A largely helical site that interleaves charged, polar and aliphatic side chains poses a problem of balance: a binder must cover the nonpolar surface without burying polar groups that it cannot pair. The target here is an EF-hand domain-containing protein from Planctomycetia, possibly a single domain of it, and the binder is an antibody Fv. Every structure and every effect on binding described below comes from computation, and none from experiment.

Target sequence: MTTLAAPTTWVESIGALRLPSRSDRRLRELMDRNNEGRLSPDEREELESLVELSESMSLVRAEALRLLGRSPQ

Starting design: VH: EVQLVESGGGLVQPGGSLRLSCAASGFPSWDRYTHWVRQAPGKGLEWLGEIDREDGSTDYADSVKGRFTISADTSKNTAYLQMNSLRAEDTAVYYCARDRFKYPLRPFHYWGQGTLVTVSS VL: DIQMTQSPSSLSASVGDRVTITCRASQDIDDLLAWYQQKPGKAPKLLIYSYGILASGVPSRFSGSGSGTDFTLTISSLQPEDFATYYCQQYVIGPFTFGQGTKVEIK

Predicted starting complex, target first:
């Protein structure tokens, strides 16, 4: 197993990753439409793309915060 | 149409071996992970392990590590679970599962029907 | 390993009831939680992923909420086809552990 040293400030910036506010709003709008049964096929593709990005960021953010001994906010 | 089909279950004696198959169809060629999950009679779901079909890497739950081996044949769209040194507590329905997204960290959108393995004298 | 603890282990309810099932993770899993429904003799079926997104074909009476360590599945008006066992699952770090299950039975 190989490990790398990284600056604490870099790990902190990863722990602060969030979707930009416009993308986050769009994701929430699409989630609402999905949950109300009003999602078009094009909107489903958009939702799945934003979910893929959001979940990838959540994984990386959660690991960074765990390494820093912090809880996600 | 996306489909997963497990096969190879049956009755086996303690200490024996059995190989399960998970045949996949309708999945895009870039789909990477196949997971194995089991459920003992009347019990909950237990994740057993996974294989990344892209590079062949595997990971296992501690309960089966060293006894079970996951492999895949990408030319046949099939994953395998080799079970060795079987014990009575391995009696369960065995499922394979996959995600619908390219990124492998999504929950299991697709499940097979399950195949029963009974470990008994 | 991340432990997932569901509550209650079982419940009895009538058609039309509001049902709430909770799931607690032993460490922060952000929003990476799924809920599955399983009927006897059948494979699990994904209901909810990513803290509140309904999977395709799942009725709107199902909803999910929570984040971090505490999550809730709600069925707003229980239907006859909803009598089943429900499982939560974290998918942030392998092993991708499941809760022990909650059996919803007809009263």
């Amino acid at each position: 197993m190989t490990t790398l040293a990284a600056p604490t400030t870099w790990v902190e910036s990863i722990g602060a990753l969030r979707l930009p506010s416009r993308s986050d709003r769009r994701l929430r709008e699409l989630m609402d439409r999905n949950n109300e049964g009003r999602l078009s096929p094009d909107e489903r593709e958009e939702l799945e793309s934003l979910v893929e990005l959001s979940e990838s960021m959540s994984l990386v953010r959660a690991e960074a915060l765990r390494l820093l001994g912090r809880s996600p906010q | 149409e996306v489909q997963l089909v497990e096969s190879g279950g049956g009755l086996v004696q303690p200490g024996g071996s059995l190989r399960l198959s998970c045949a996949a169809s309708g999945f895009p060629s870039w789909d990477r992970y196949t997971h194995w999950v089991r459920q003992a009679p009347g019990k909950g779901l237990e994740w057993l392990g996974e294989i990344d079909r892209e590079d062949g890497s595997t990971d296992y739950a501690d309960s089966v590590k060293g006894r079970f081996t996951i492999s895949a044949d990408t030319s046949k769209n099939t994953a395998y679970l080799q079970m060795n040194s079987l014990r009575a507590e391995d009696t369960a329905v065995y499922y394979c599962a996959r995600d619908r997204f390219k990124y492998p960290l999504r929950p299991f959108h697709y499940w097979g029907q399950g195949t029963l393995v009974t470990v008994s004298s | 390993d991340i432990q997932m603890t569901q509550s209650p282990s079982s419940l009895s309810a009538s058609v039309g009831d509001r049902v709430t099932i909770t799931c607690r993770a032993s460490q922060d899993i952000d929003d990476l939680l799924a809920w599955y429904q399983q009927k006897p003799g059948k494979a699990p079926k994904l209901l909810i992923y990513s803290y509140g997104i309904l999977a395709s074909g799942v009725p709107s009476r199902f909803s999910g909420s929570g984040s971090g360590t505490d999550f809730t599945l709600t069925i707003s008006s229980l239907q006859p086809e909803d009598f089943a066992t429900y499982y939560c699952q974290q998918y942030v770090i392998g092993p991708f552990t499941f809760g022990q299950g909650t059996k919803v039975e007809i009263k």

Numbering runs sequentially along each chain. Binder residues are labelled heavy or light, and all others belong to the target. Each trial is made on, and compared with, the reference, meaning the best design so far. The first reference is the starting design, which the model cannot place reliably on the target.

Trial 1 makes the replacement heavy R106->K in CDR-H3 and probably gives a worse binder. Lysine keeps the positive charge but gives up the broad hydrogen-bonding guanidinium group. Neither design has a dependable placement, so no contact can account for the decline, and arginine stays.

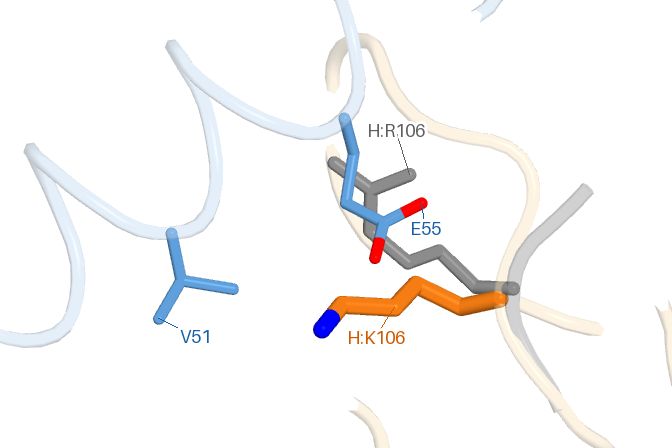
Heavy R106->K with target V51 and E55, the old binder laid onto the new pose; in the close-ups the old side chain is gray, the new one orange and the target's residues blue. Only one of the repeated predictions is pictured each time, with dashes for its possible hydrogen bonds; the description keeps to bonds found in a majority of the models.

Trial 2 introduces light Y49->I in the framework, and the predicted effect is neutral for binding. An aromatic ring and its hydroxyl give way to a branched aliphatic group, but the complex remains poorly defined. This says little about what the position prefers, and the reference is unchanged.

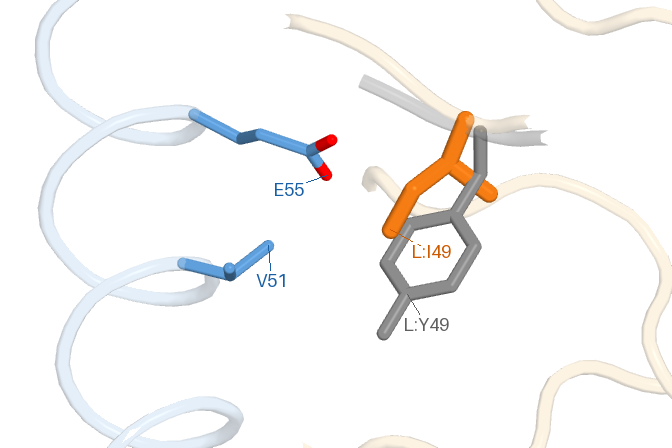
Light Y49->I with target V51 and E55.

Checked in silico, light V92->E/I93->F in trial 3 looks like a downgrade. The pair adds a negative charge and an aromatic ring to CDR-L3. With no trustworthy binding mode before or after, the loss cannot be traced to a contact or to either replacement. Both are dropped.

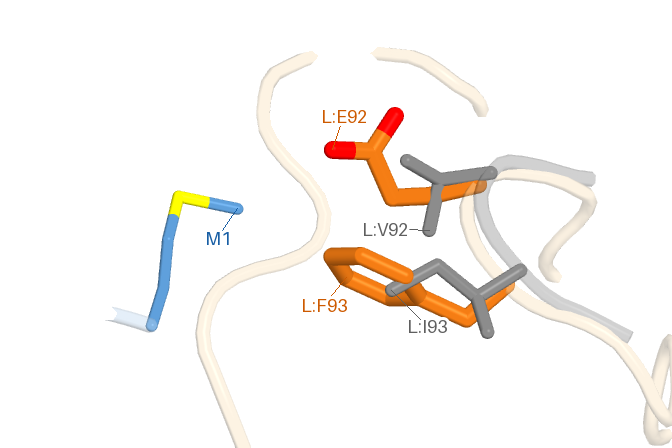
Light V92->E/I93->F with target M1, the old binder laid onto the new pose.

In trial 4, the expected effect of light D28->Y/D31->S on affinity is strongly beneficial. Where there was no reliable placement, CDR-L1 now has defined contacts: light Y28 lies against target A62, L65 and P72, and light S31 forms a hydrogen bond with target S58. A tyrosine ring plausibly suits that nonpolar patch far better than a carboxylate, while serine offers a small polar partner to another serine. Shedding negative charge may also help near a glutamate-rich helix. The replacements cannot be credited separately, and both enter the reference.

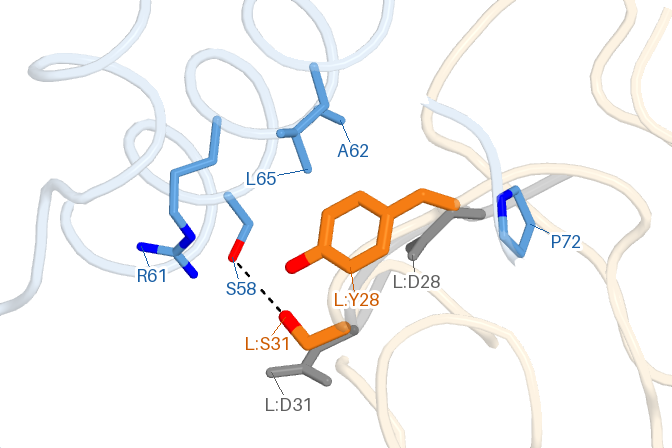
Light D28->Y/D31->S with target S58, R61, A62, L65 and P72.

Trial 5, heavy R53->T/Y103->F, seems not to matter for predicted binding. Heavy position 53, in CDR-H2, makes no persistent contact with the target as either residue. In CDR-H3, heavy Y103 only grazes target E52, and phenylalanine grazes E52 and S56. Such marginal contacts suggest that little is at stake in this reference, which is retained.

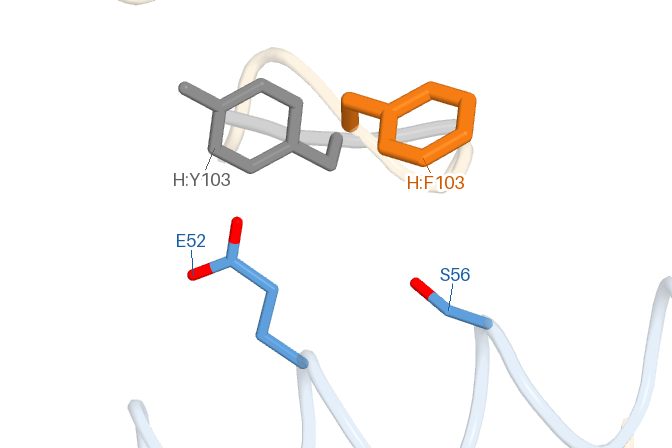
Heavy Y103->F with target E52 and S56.

For the heavy P107->R variant of trial 6, the computed strength of binding grows. The CDR-H3 proline has no lasting contact with the target, whereas arginine forms a salt bridge with target E55. A long cationic side chain is a natural partner for this carboxylate, and the new pairing is the likeliest source of the gain, although removing proline may also relax the loop. The variant becomes the reference.

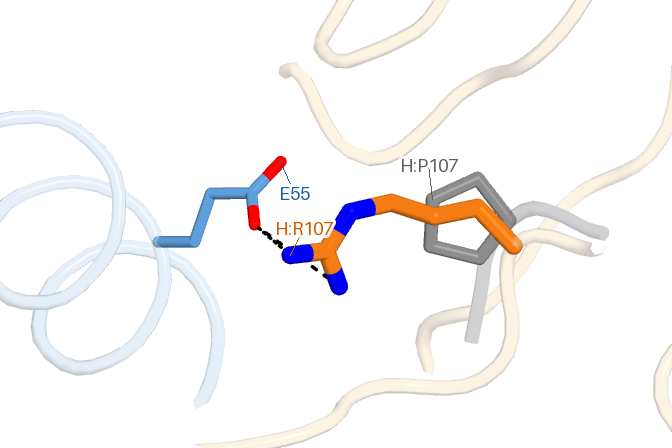
Heavy P107->R with target E55.

Trial 7 combines light L32->I/I53->L and is probably a weaker binder in the model. In CDR-L1, light L32 rests against target E55, S58 and L59; isoleucine keeps E55 and S58 but loses L59, which light V92 now meets. In CDR-L2, leucine at light position 53 keeps the contact with target M31 and adds N34 and L47. Branching closer to the backbone may make isoleucine a poorer fit at light position 32, but this trial alone cannot divide the effect. Neither replacement is kept.

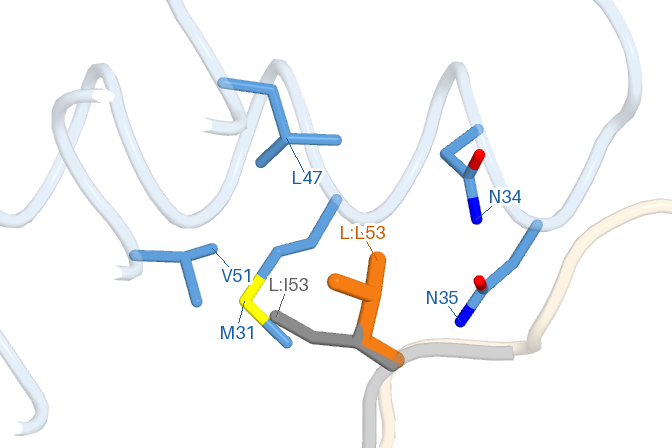
Light I53->L with target M31, N34, N35, L47 and V51.

Trial 8 introduces heavy L105->H/light I53->N, with a computed effect that is very unfavorable for binding. Heavy L105 in CDR-H3 leans on target E55, whereas histidine finds no stable contact. Light N53 stays against target M31 and adds a hydrogen bond to N34. Elsewhere, heavy Y103 gains target S56 and L59 and light Y49 gains V51, but light Y28 loses A62 and L65 and light S31 loses its bond to S58. Making both aliphatic positions polar appears to shift the interface at the expense of CDR-L1. The pair is discarded.

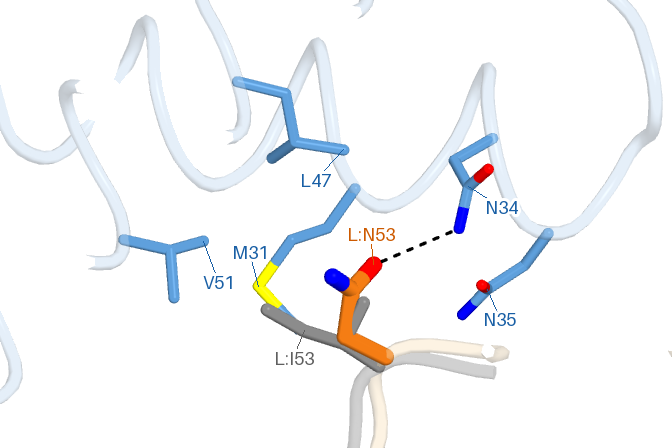
Light I53->N with target M31, N34, N35, L47 and V51.

Modelled in trial 9, heavy F101->N looks like an even exchange. The CDR-H3 phenylalanine lies against target E48 and E52, while asparagine only brushes E52, and light S50 picks up a contact with target E55. The ring therefore seems dispensable, perhaps because acidic neighbours offer it little hydrophobic reward. The reference stands.

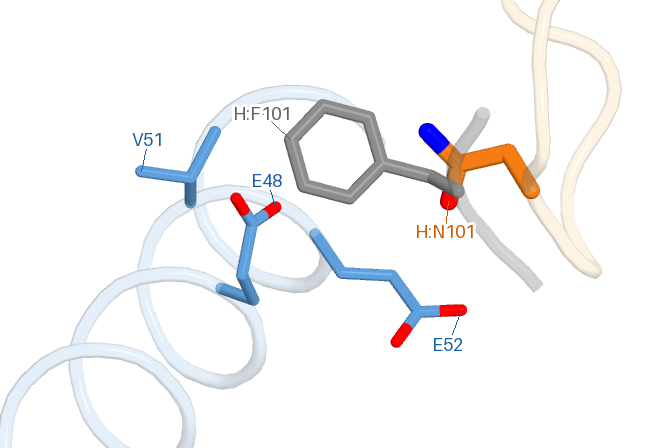
Heavy F101->N with target E48, V51 and E52.

For heavy L105->I/R107->N in trial 10, no effect on affinity is expected. Isoleucine keeps the contact with target E55 and extends to L59, a good aliphatic partner. Asparagine, shorter than arginine and uncharged, gives up the salt bridge and only skims E55. A gain in packing may be cancelling a loss of charge pairing, though the pair does not establish this. It is not adopted.

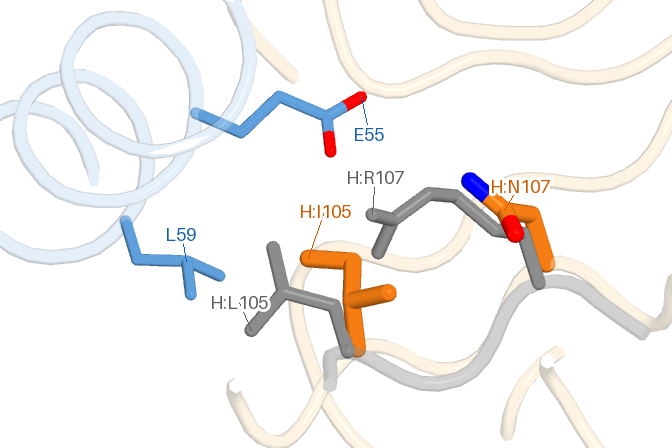
Heavy L105->I/R107->N with target E55 and L59.

Trial 11, heavy R100->E/light Y51->K, seems to leave modelled binding much as it is. In CDR-H3, a salt bridge to target E48 turns into a close approach of like charges. In CDR-L2, a tyrosine that only glances off target R28 and M31 becomes a lysine that lies along M31 and hydrogen-bonds to S54. Light S50 gains target E55, and light S31 loses its bond to S58. Either the changes offset one another or the E48 pairing is worth little. The reference is unchanged.

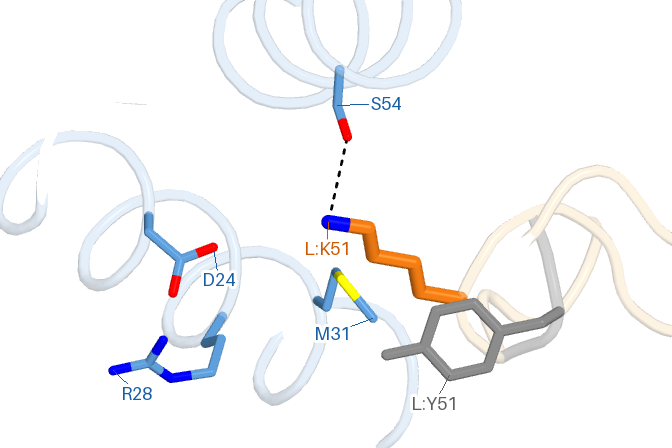
Light Y51->K with target D24, R28, M31 and S54.

With light L32->H/I53->Q in trial 12, the predicted strength of binding shrinks sharply. The original side chains cover target E55, S58 and L59 from light position 32 and M31 from light position 53, but the variant can no longer be placed with confidence. Polar groups probably substitute poorly for this aliphatic packing, although their shares of the loss are unknown. Both are rejected.

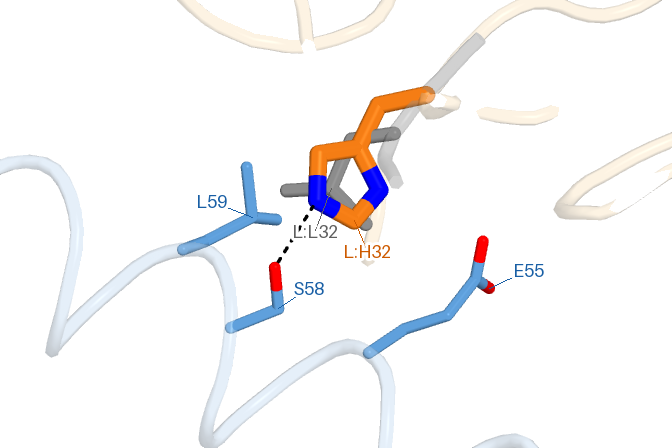
Light L32->H with target E55, S58 and L59.

Trial 13, light L32->F/L54->M, probably yields a much worse binder, as computed. The complex again becomes ill defined. In the reference, light L32 sits against target E55, S58 and L59, while light L54 in CDR-L2 touches N35 and hydrogen-bonds through its backbone to N34 and N35. Both new residues are hydrophobic, which suggests that shape matters as well as polarity, but either could be responsible. The leucines stay.

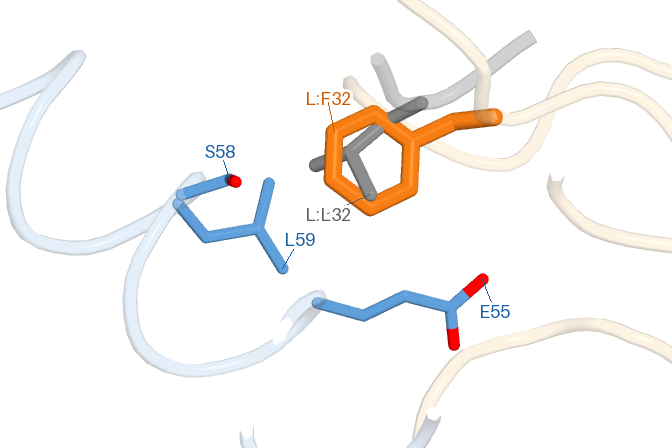
Light L32->F with target E55, S58 and L59.

Trial 14 makes light I53->L alone, and the predicted effect on binding is neutral. Leucine retains target M31 and adds N34 and V51, so a longer reach brings no evident benefit. Because the reference is the same as in trial 7, the decline there now points to light L32->I, alone or in combination. Isoleucine is retained.

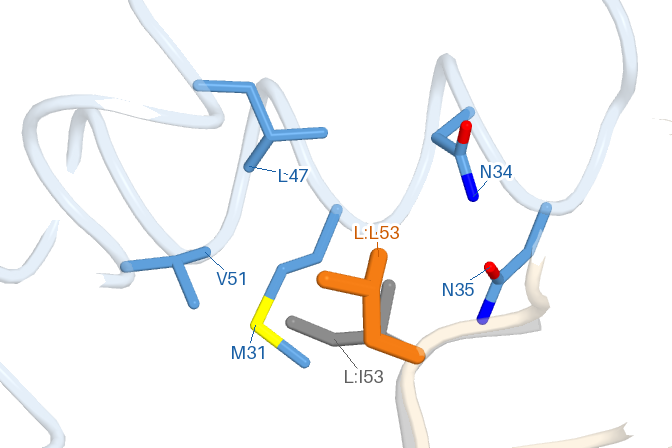
Light I53->L with target M31, N34, N35, L47 and V51.

Examined in silico, heavy R107->K/light V92->A in trial 15 looks like a tie. Lysine preserves the salt bridge with target E55, suggesting that either cation can serve. Light V92 is only in fleeting contact with target L59 and A62, and alanine keeps a faint touch on L59, while heavy Y103 gains S56. Neither replacement is carried forward.

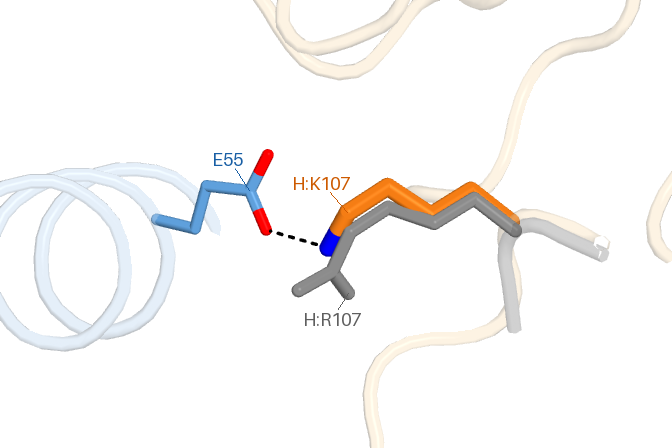
Heavy R107->K with target E55.

In trial 16, the expected effect of heavy F101->T/L105->I on affinity is beneficial. Threonine withdraws from target E48 and E52, while isoleucine adds L59 to its contact with E55. Heavy Y103 now rests against E55 and hydrogen-bonds to it, although heavy R100 loses its salt bridge to E48 and light Y91 its packing against E55. CDR-H3 thus seems to concentrate on E55 and L59. This fits the possible trade-off in trial 10, since here heavy R107 remains, but neither replacement is tested alone. Both join the reference.

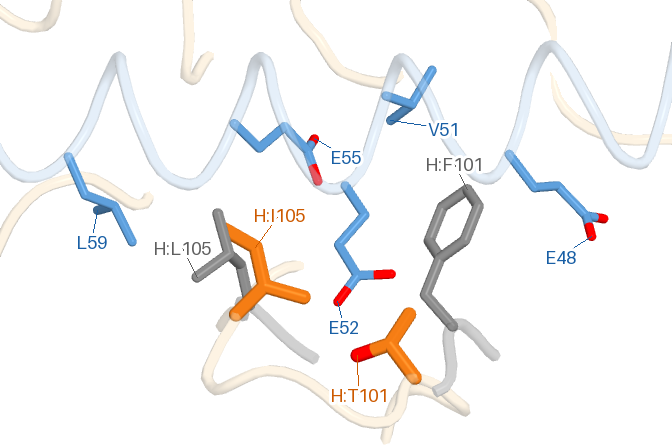
Heavy F101->T/L105->I with target E48, V51, E52, E55 and L59.

Trial 17, light L32->W, seems to hurt predicted binding severely. Tryptophan keeps target E55 and S58, adds S54 and hydrogen-bonds to S58, but loses L59. Heavy I105 also loses L59, and heavy Y103 loses both its packing and its hydrogen bond with E55. New contacts from heavy T101 to target E52, and from light Y49 to E48 and V51, evidently do not compensate. The bulky indole probably displaces CDR-H3, and leucine is kept.

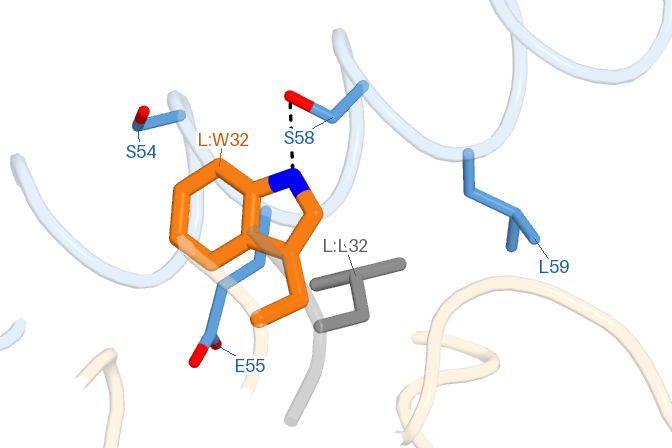
Light L32->W with target S54, E55, S58 and L59.

The best design overall is that of trial 16, which carries light D28->Y/D31->S and heavy F101->T/L105->I/P107->R. It has a confidently modelled interface and is predicted to bind far better than the start.

Final design: VH: EVQLVESGGGLVQPGGSLRLSCAASGFPSWDRYTHWVRQAPGKGLEWLGEIDREDGSTDYADSVKGRFTISADTSKNTAYLQMNSLRAEDTAVYYCARDRTKYPIRRFHYWGQGTLVTVSS VL: DIQMTQSPSSLSASVGDRVTITCRASQYIDSLLAWYQQKPGKAPKLLIYSYGILASGVPSRFSGSGSGTDFTLTISSLQPEDFATYYCQQYVIGPFTFGQGTKVEIK

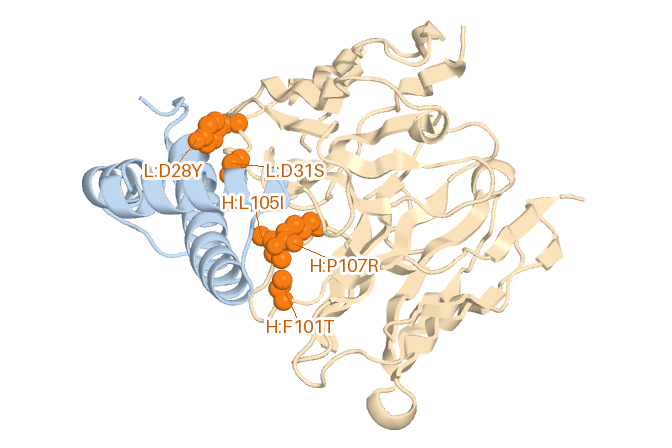
The whole final complex, with the target pale blue, the binder pale orange and the side chains that differ from the start as orange spheres.

The predictions favor a binder centred on target E55, S58 and L59. Target E55 takes a cation, arginine or apparently lysine, at heavy position 107, along with hydrogen bonds from heavy Y103 and light Y91. Target L59 is covered by aliphatic side chains at heavy I105 and light L32. Farther along, small polar groups at light D30 and S31 bond to target S58, light D30 pairs with R61, and the ring of light Y28 covers A62, L65 and P72. On the other flank, light Y51 and I53 meet target M31, with leucine equally acceptable at light position 53, while the backbones of light G52 and L54 engage N35 and, for the latter, N34.

The predictions argue most consistently against replacing light L32: every variant with an isomeric, polar or aromatic residue there fares worse, though only tryptophan is tested alone. They also disfavor the original aspartate pair at light positions 28 and 31, and polar residues introduced together at heavy position 105 and light position 53. Contacts with target E48 appear expendable, and added hydrogen bonds bring no predicted advantage when the packing around E55, L59 or the nonpolar patch beyond them is lost.